# Designing a minibinder for a Myxococcia STAS/SEC14 domain protein

The target is a STAS/SEC14 domain-containing protein from Myxococcia, possibly just one domain of it.

Target sequence: MFIEGTDHDEGVVVWIFAGETNDDADYRAYCESITRFERMTSERKRVAVLVVDPSSPMPNARWRREIADRSRNIRPNTIFVLVGNAVARGVATAINWIRPPTYEMRTAASFLDALALAEASTGRPLPRLRELHDEARERIRARGA

Starting binder, 63 residues in three helices: MSDEIKKLKKEIRDYFDFFFQIQGIDLTDKDKKKIDKAAKKLAKAYKKASKDGGDSDLFDFFS

Folding the sequences together gives this model.
């Protein structure tokens, strides 16, 4: 399942893929959220944290293409932090070694580590990012209960 | 060698393909060689980390 939290004034988004399966509606919602994030007009350095729970699968070829098409316009004044399974984080680290993207791409073992990286990168506190993450986790728990 | 390592290498290659597709980058033959080397190292490190239970070894490997 996919849950997002956004604050336009702070220029932050958190994306969470939870559970063992994702359907087309989950990927569509993620793609639409990417588009909204890229349209933000804030002059602040933007923050995106993608949290992929360890059991969450990689998208199929169709959705990988759709996600890529919508992600091509990520602006350079952005920090993107991947909190994902070890394979995805390892690949992201290797990409920074081979061909770093035009935006700042980082990985973290936990959301709290990702928050610390984002605060260091932007030079500002990001309490809304933590609040959005915690609210999204409560929604995920309520659906599983 | 083992089917588990082959499957893991394929998964890593699929992630590389996906993340580079996001960036819209045309990969050179030199880049493809670097990716092959990185995929082999990552597959071995991931299998070791799974046995030892630590993700930190995986990231230290690339540090």
């Amino acid at each position: 399942m996919f849950i997002e939290g956004t604050d336009h004034d702070e220029g932050v988004v958190v994306w969470i893929f939870a559970g063992e399966t994702n359907d087309d509606a989950d990927y569509r919602a993620y793609c639409e959220s990417i588009t909204r994030f890229e349209r933000m007009t804030s002059e602040r350095k933007r923050v995106a944290v993608l949290v992929v729970d360890p059991s969450s699968p990689m998208p199929n070829a169709r959705w990988r293409r759709e996600i890529a098409d919508r992600s091509r316009n990520i602006r350079p004044n952005t920090i993107f932090v991947l909190v994902g399974n070890a394979v995805a984080r390892g690949v992201a680290t290797a990409i920074n070694w081979i061909r770093p993207p035009t935006y700042e791409m980082r990985t973290a073992a936990s959301f709290l580590d990702a928050l610390a990286l984002a605060e260091a990168s932007t030079g500002r506190p990001l309490p809304r990012l933590r609040e959005l993450h915690d609210e999204a986790r409560e929604r995920i728990r309520a659906r599983g209960a | 060698m083992s089917d588990e390592i082959k499957k893991l290498k394929k998964e890593i290659r699929d992630y590389f393909d996906f993340f580079f597709q996001i960036q819209g980058i045309d990969l050179t033959d030199k880049d493809k060689k670097k990716i092959d080397k990185a995929a082999k190292k990552l597959a071995k490190a991931y299998k070791k980390a799974s046995k030892d239970g630590g993700d930190s070894d995986l990231f230290d490997f690339f540090s």

The site spans the target's helical stretches R64–R72 and A86–I98, with nearby loop residues such as M58, P59 and R99. All structures and binding outcomes here come from computed models, and none is measured. Each round edits the parent, the best design so far, and is compared with it.

## The first helix and its neighbors

Round 1. What happens with L8->A and I12->L in helix 1, and T28->N in the following loop?

Prediction: The variant is a poorer predicted binder, with no reliable pose. In the parent, L8 grazes target V87, I12 grazes V87 and V91, and T28 brushes R99. Such light contacts do not explain the decline.

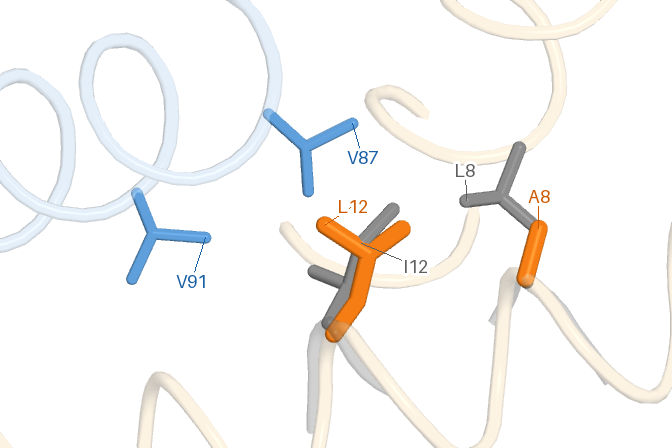
I12->L and L8->A near target V87 and V91, with old side chains gray, new ones orange and target residues blue. Throughout, dashed lines are the polar contacts of just the one model drawn; only those that persist from model to model count as bonds in the text.

Round 2. How do F18->D, Q21->E and Q23->L, all in helix 1, fare?

Prediction: The modelled interface deteriorates and the pose becomes uncertain. Parent F18 rests against target P59, R64 and I67, Q21 meets A68 and R72, and Q23 touches P101. Replacing a ring with a small charged group plausibly sacrifices nonpolar contact.

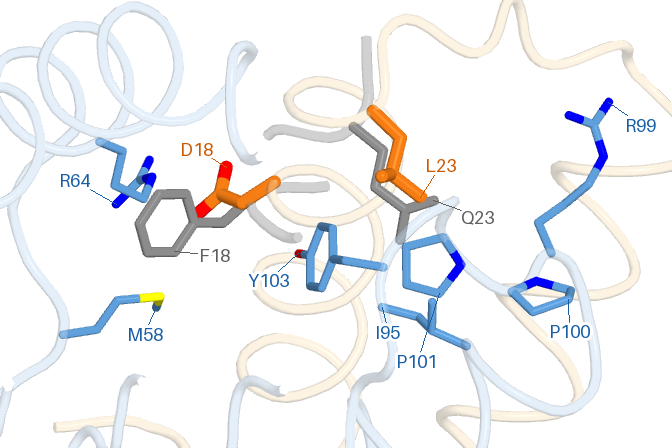
Q23->L and F18->D near target R64, R99 and P101, with the variant laid onto the parent's pose.

Round 3. What follows from F16->V and I22->Y, with I35->L in helix 2?

Prediction: Predicted affinity falls, and no clear placement emerges. In the parent, F16 covers target V91, A94 and I95, I22 sits against A68, and I35 skims I98. Valine may be too short, or tyrosine too bulky.

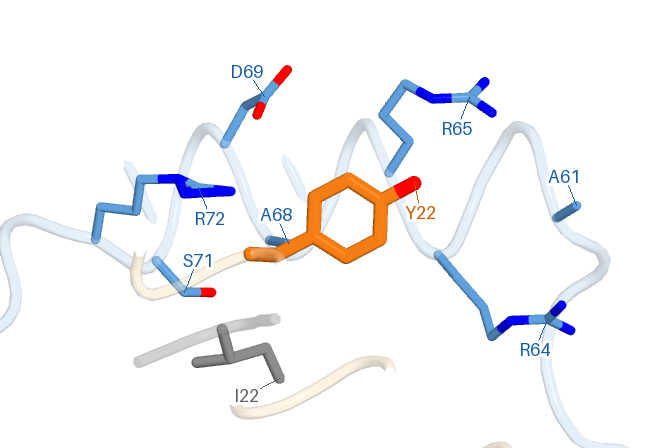
I22->Y near target A68, S71 and R72, with the variant laid onto the parent's pose.

Round 4. What about I12->G, F18->L, T28->A and D31->R?

Prediction: This set underperforms in silico and cannot be placed with confidence. Parent D31, in helix 2, forms a salt bridge with target R99, which arginine would be expected to repel. Glycine could also loosen helix 1, and leucine offers P59, R64 and I67 less surface.

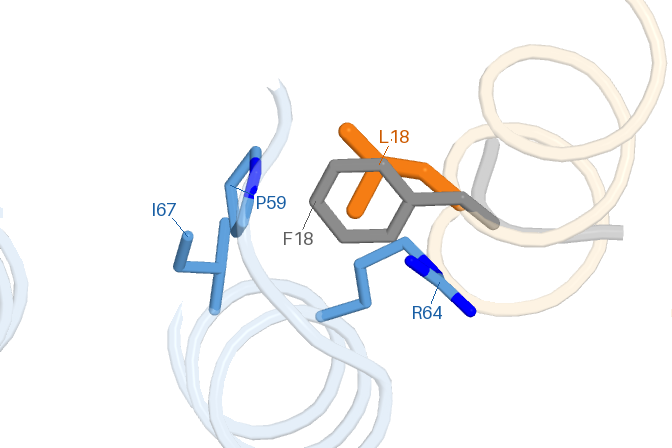
F18->L beside target P59, R64 and I67.

Round 5. Do E11->L and Q23->V in helix 1 make a difference?

Prediction: Predicted affinity is about level. The new side chains keep the old partners, target V87 and P101 respectively. Binder F19 gains L82, while Q21 loses A68 and Y46 loses A86. The parent stays.

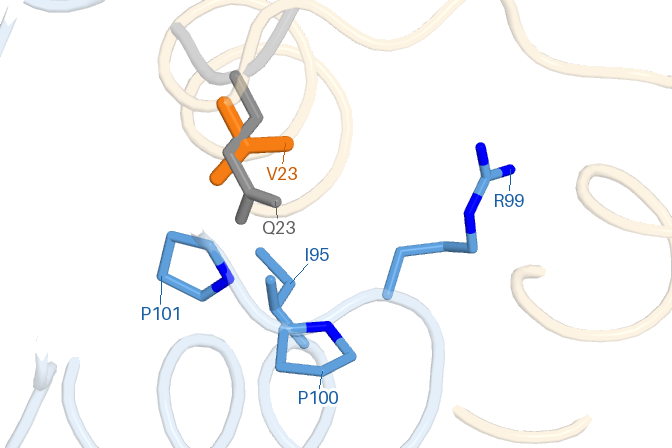
Q23->V near target I95, R99 and P101.

## Around the helix from A86 to I98

Round 6. What comes of D26->Y in the loop, K34->V and Y46->L in helix 2, and F59->Q in helix 3?

Prediction: The modelled interface holds roughly steady, so the parent stays. Positions 26 and 34 give up faint contacts with target R99 and I98, L46 keeps V87 but loses A86, and position 59 leaves R89. The rings at 46 and 59 therefore appear dispensable.

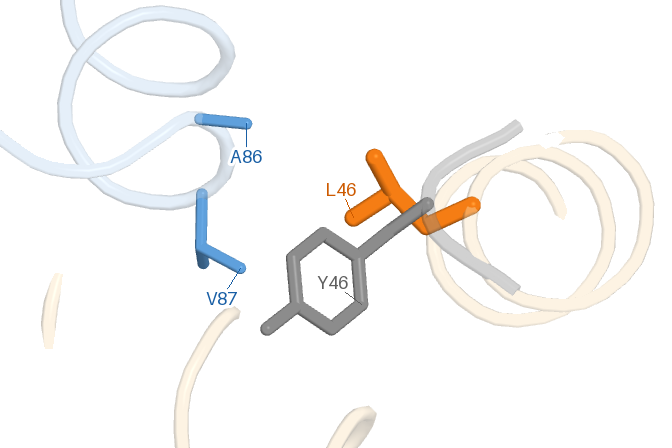
Y46->L beside target A86 and V87.

Round 7. How does the complex respond to F20->M and I35->V?

Prediction: Its computed stability is essentially unchanged, and neither edit is kept. F20 reaches target I95, I98 and R99, whereas methionine retains only I95. V35 drops a marginal contact with I98. A flexible nonpolar side chain seems adequate at 20.

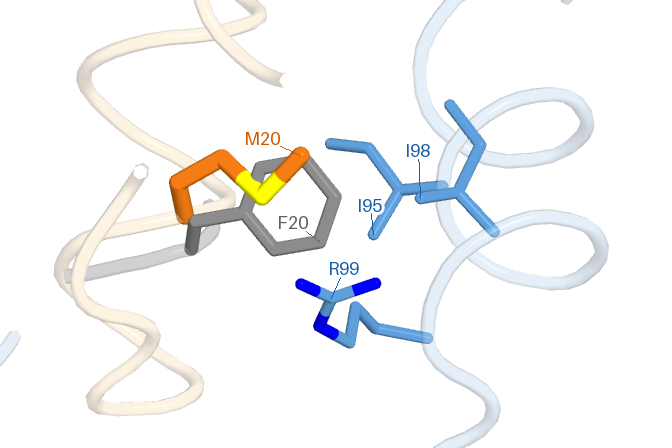
F20->M near target I95, I98 and R99.

Round 8. What do F18->Y, I22->T, D26->Q and D31->S do together?

Prediction: They are predicted to destabilize the complex, leaving its pose unresolved. Serine cannot reproduce the salt bridge to target R99, and the new hydroxyls at 18 and 22 may suit the nonpolar surface around I67 and A68 poorly.

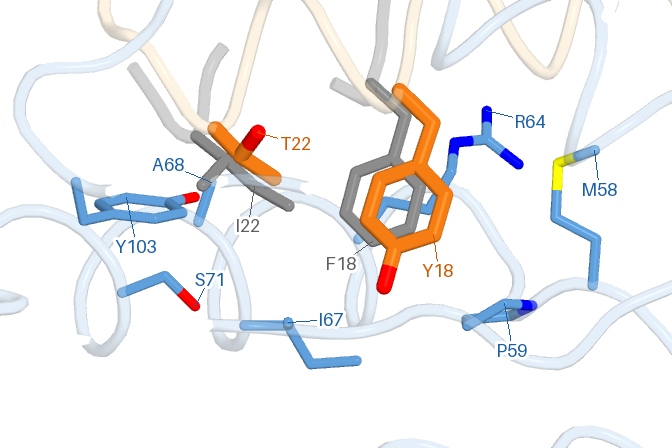
F18->Y and I22->T near target P59, R64, I67 and A68.

Round 9. Where do F19->V, D26->N and F59->L lead?

Prediction: To a poorer predicted binder without a trustworthy pose. Parent F19 nestles among target V91, A92 and I95, a space valine probably underfills. Since positions 26 and 59 tolerate changes in round 6, position 19 is the likeliest cause.

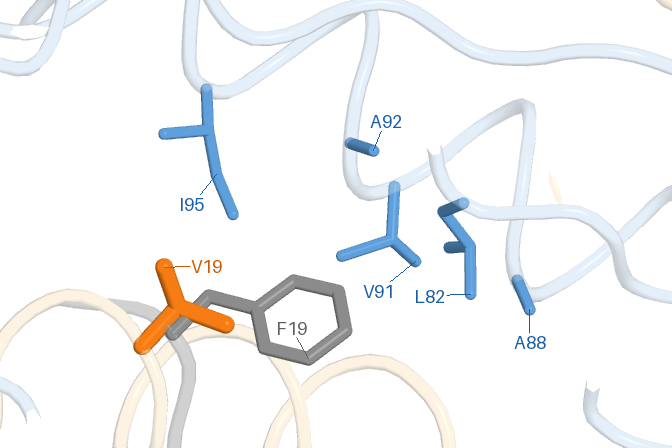
F19->V near target V91, A92 and I95.

Round 10. What if helix 1 takes I12->V, F20->E, Q21->M and I22->P?

Prediction: Predicted affinity drops, and the binder's placement is doubtful. Glutamate brings charge to a position facing target I95 and I98. Proline lacks a backbone NH and may distort the helix where it meets A68 and R72.

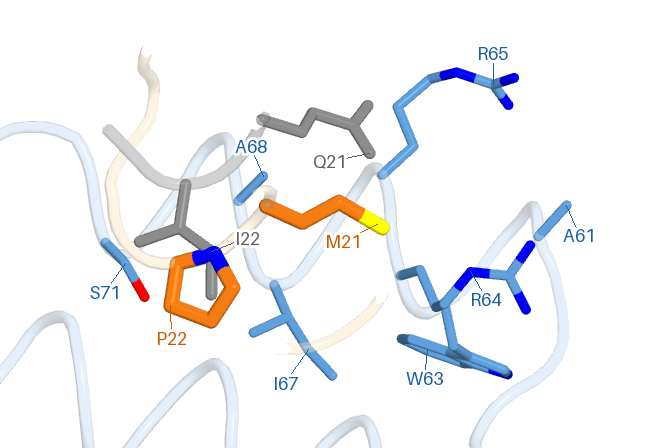
Q21->M and I22->P near target R64, I67, A68 and S71.

Round 11. And D14->F, F19->W and I22->Q in the same helix?

Prediction: The variant underperforms in silico, with no dependable pose. Parent D14 lies against target M58. Tryptophan may not fit the space F19 occupies by V91 and I95, while glutamine replaces the nonpolar contact with A68 by a polar group.

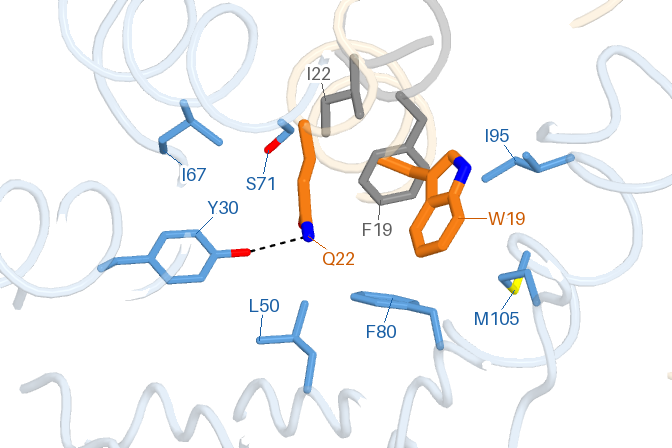
F19->W and I22->Q near target I67, S71 and I95.

## The R89 and R99 edges

Round 12. What is the effect of D26->P, D31->E and F59->D?

Prediction: The modelled interface improves greatly, and this becomes the parent. D59 forms a salt bridge with target R89, where phenylalanine only rested against it. The longer E31 keeps the R99 bridge and also lies along I98 and R99.

P26, which may stiffen the loop, makes a backbone hydrogen bond to R99, and binder Q23 and I25 gain hydrogen bonds to it too. Both arginines now have acidic partners, though no single edit can take the credit.

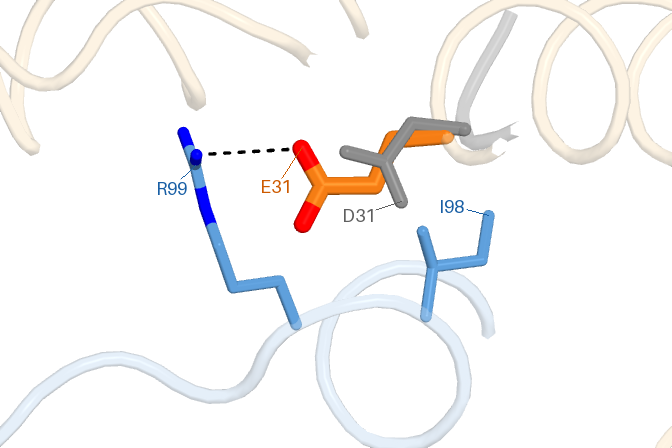
D31->E beside target I98 and R99.

Round 13. How do F16->T and the loop edit L27->V compare?

Prediction: Predicted affinity falls and the pose shifts. T16 only skims target V91, giving up A94 and I95, while V27 brushes R99 as leucine does. Binder I35 and A39 gain contacts, but Q23 and I25 lose hydrogen bonds to R99. As round 3 suggests, position 16 may need a large side chain.

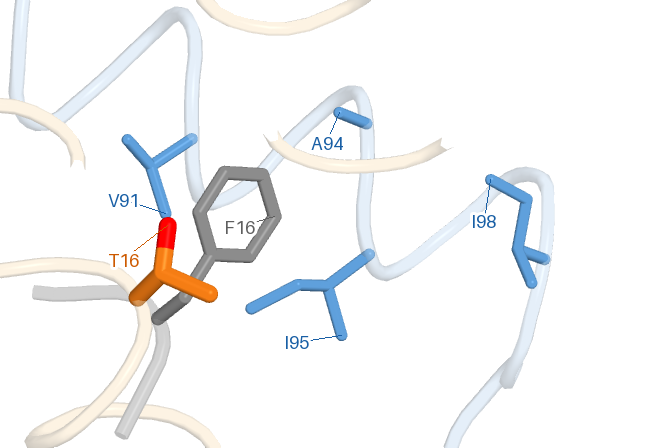
F16->T near target V91, A94, I95 and I98.

## The nonpolar surface from M58 to W97

Round 14. What happens when E11->L is paired with Y46->V?

Prediction: The pair outperforms the parent in silico and is carried forward. L11 keeps the contact with target V87, while V46 only grazes V87 and leaves A86. Binder F61 now reaches G90, and F62 trades A94 for A86 and R89. A smaller residue at 46 may let the binder's tail settle differently. E11->L also appears in neutral round 5, so its own share is unclear.

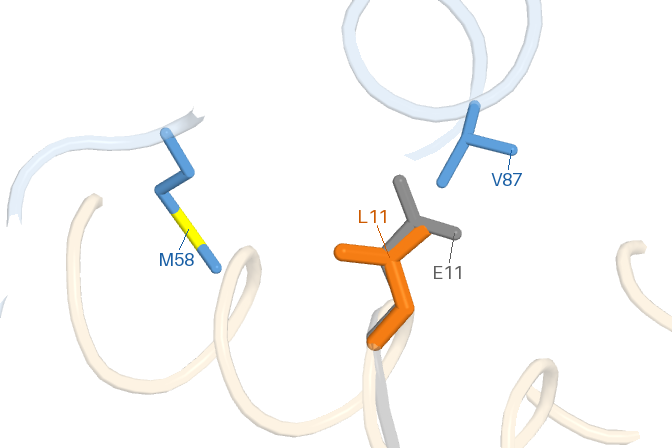
E11->L near target M58 and V87.

Round 15. What about F18->W, L27->P, L42->I and, in the tail, F61->L?

Prediction: These edits are predicted to stabilize the complex, giving a new parent. W18 retains target P59, R64 and I67, adds M58, and hydrogen-bonds to the R64 backbone. Its broad ring and NH may supply what aspartate, leucine and tyrosine do not, although this edit is never tested alone.

P27 still brushes R99, I42 keeps G90 and V91, and L61 leaves G90 to graze T93. Binder I22 gains a backbone hydrogen bond to R72, and K34 meets W97.

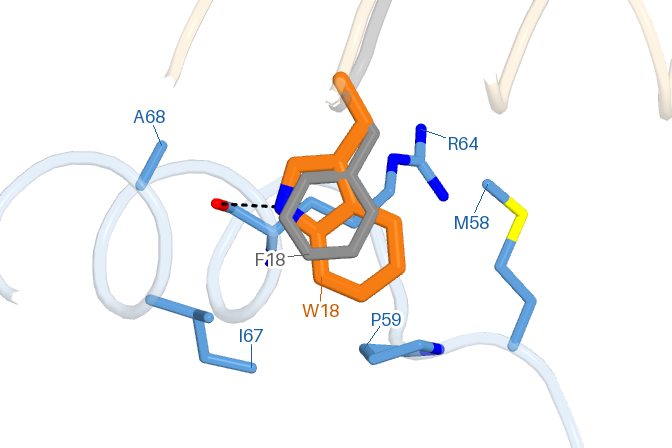
F18->W against target M58, P59, R64 and I67.

Round 16. How do F19->K, T28->V and the tail edit F62->H play out?

Prediction: The result is a poorer predicted binder. K19 keeps target I95 but loses V91 and A92. H62 hydrogen-bonds to W97 yet gives up T93 and A94, and V28 remains marginal at R99. The new bond apparently cannot repay the lost nonpolar contact.

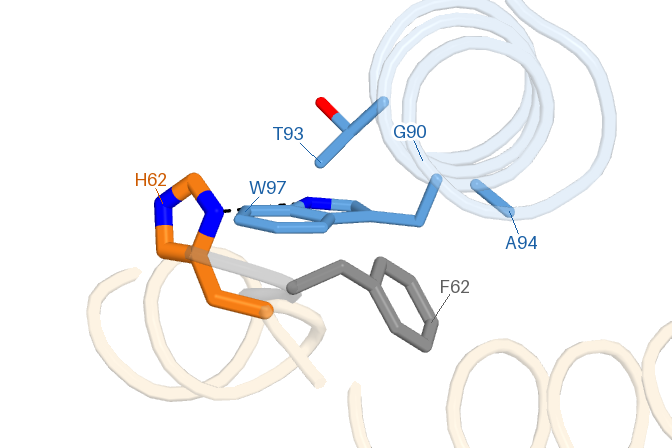
F62->H near target T93, A94 and W97.

## Polar contacts at N85, R89 and R99

Round 17. What results from I12->M, Y15->L and F19->Y, with D55->P in helix 3?

Prediction: The modelled interface deteriorates sharply. L15 keeps target M58 and V91 but loses V87, A88 and the hydrogen bond to N85. Y19 bonds to the R99 backbone while leaving V91 and A92. P55 forfeits both the salt bridge and the backbone hydrogen bond to R89, and M12 stays peripheral. Several anchors go at once, so the cost may be shared.

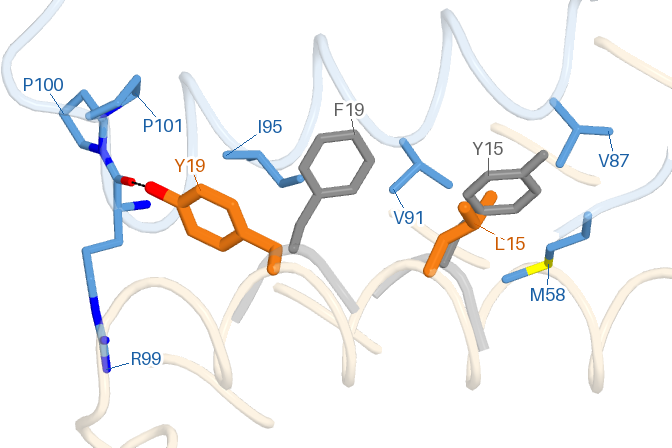
Y15->L and F19->Y near target M58, V87, V91, I95 and R99.

Round 18. What do Q23->W, I35->Y and D55->M bring?

Prediction: Predicted affinity falls steeply. W23 makes no lasting contact, where glutamine hydrogen-bonds to the side chain and backbone of target R99. M55 touches A86 in place of pairing with R89, and Y35 still only grazes I98. Binder W18 also loses its bond to R64. Added bulk seems a poor substitute for polar links to the arginines.

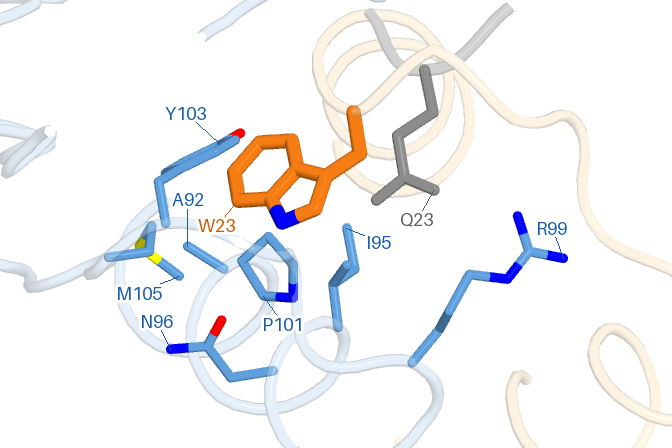
Q23->W near target I95, R99 and P101, with the parent laid onto the new pose.

## The whole interface

The best design comes from round 15 and carries the edits of rounds 12, 14 and 15. It is a far better predicted binder than the start, and its interface is modelled with confidence.

Final sequence: MSDEIKKLKKLIRDYFDWFFQIQGIPPTDKEKKKIDKAAKKIAKAVKKASKDGGDSDLDDLFS

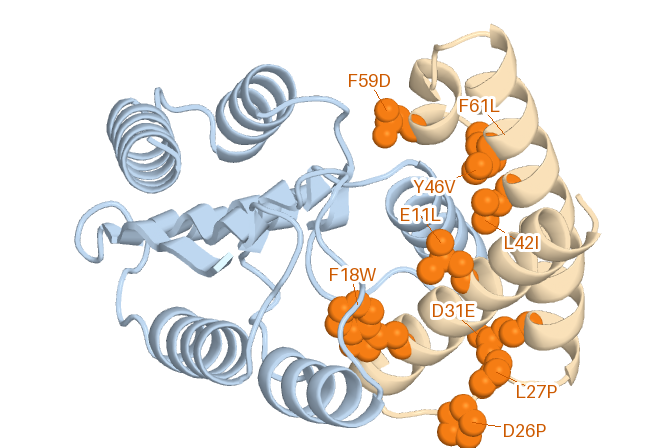
The final complex, with the target pale blue, the binder pale orange and side chains that differ from the start as orange spheres.

The predictions favor an aromatic core on helix 1: binder Y15 by target N85 and V87, F16 and F19 against V91 and I95, and W18 across M58, P59, R64 and I67. Nonpolar I22 at A68 and F62 at T93, A94 and W97 flank it, while positions 20 and 46 accept smaller nonpolar side chains.

At the edges, they favor acidic D55 and D59 for target R89, and E31 for R99, supported by hydrogen bonds from Q23 and the backbone of I25 and P26.

Because edits come in groups, the warnings are inferences. The models argue against shrinking 16, replacing Y15, F19 or I22, putting charge into the nonpolar core, adding bulk at 23, and removing the acids at 31 and 55.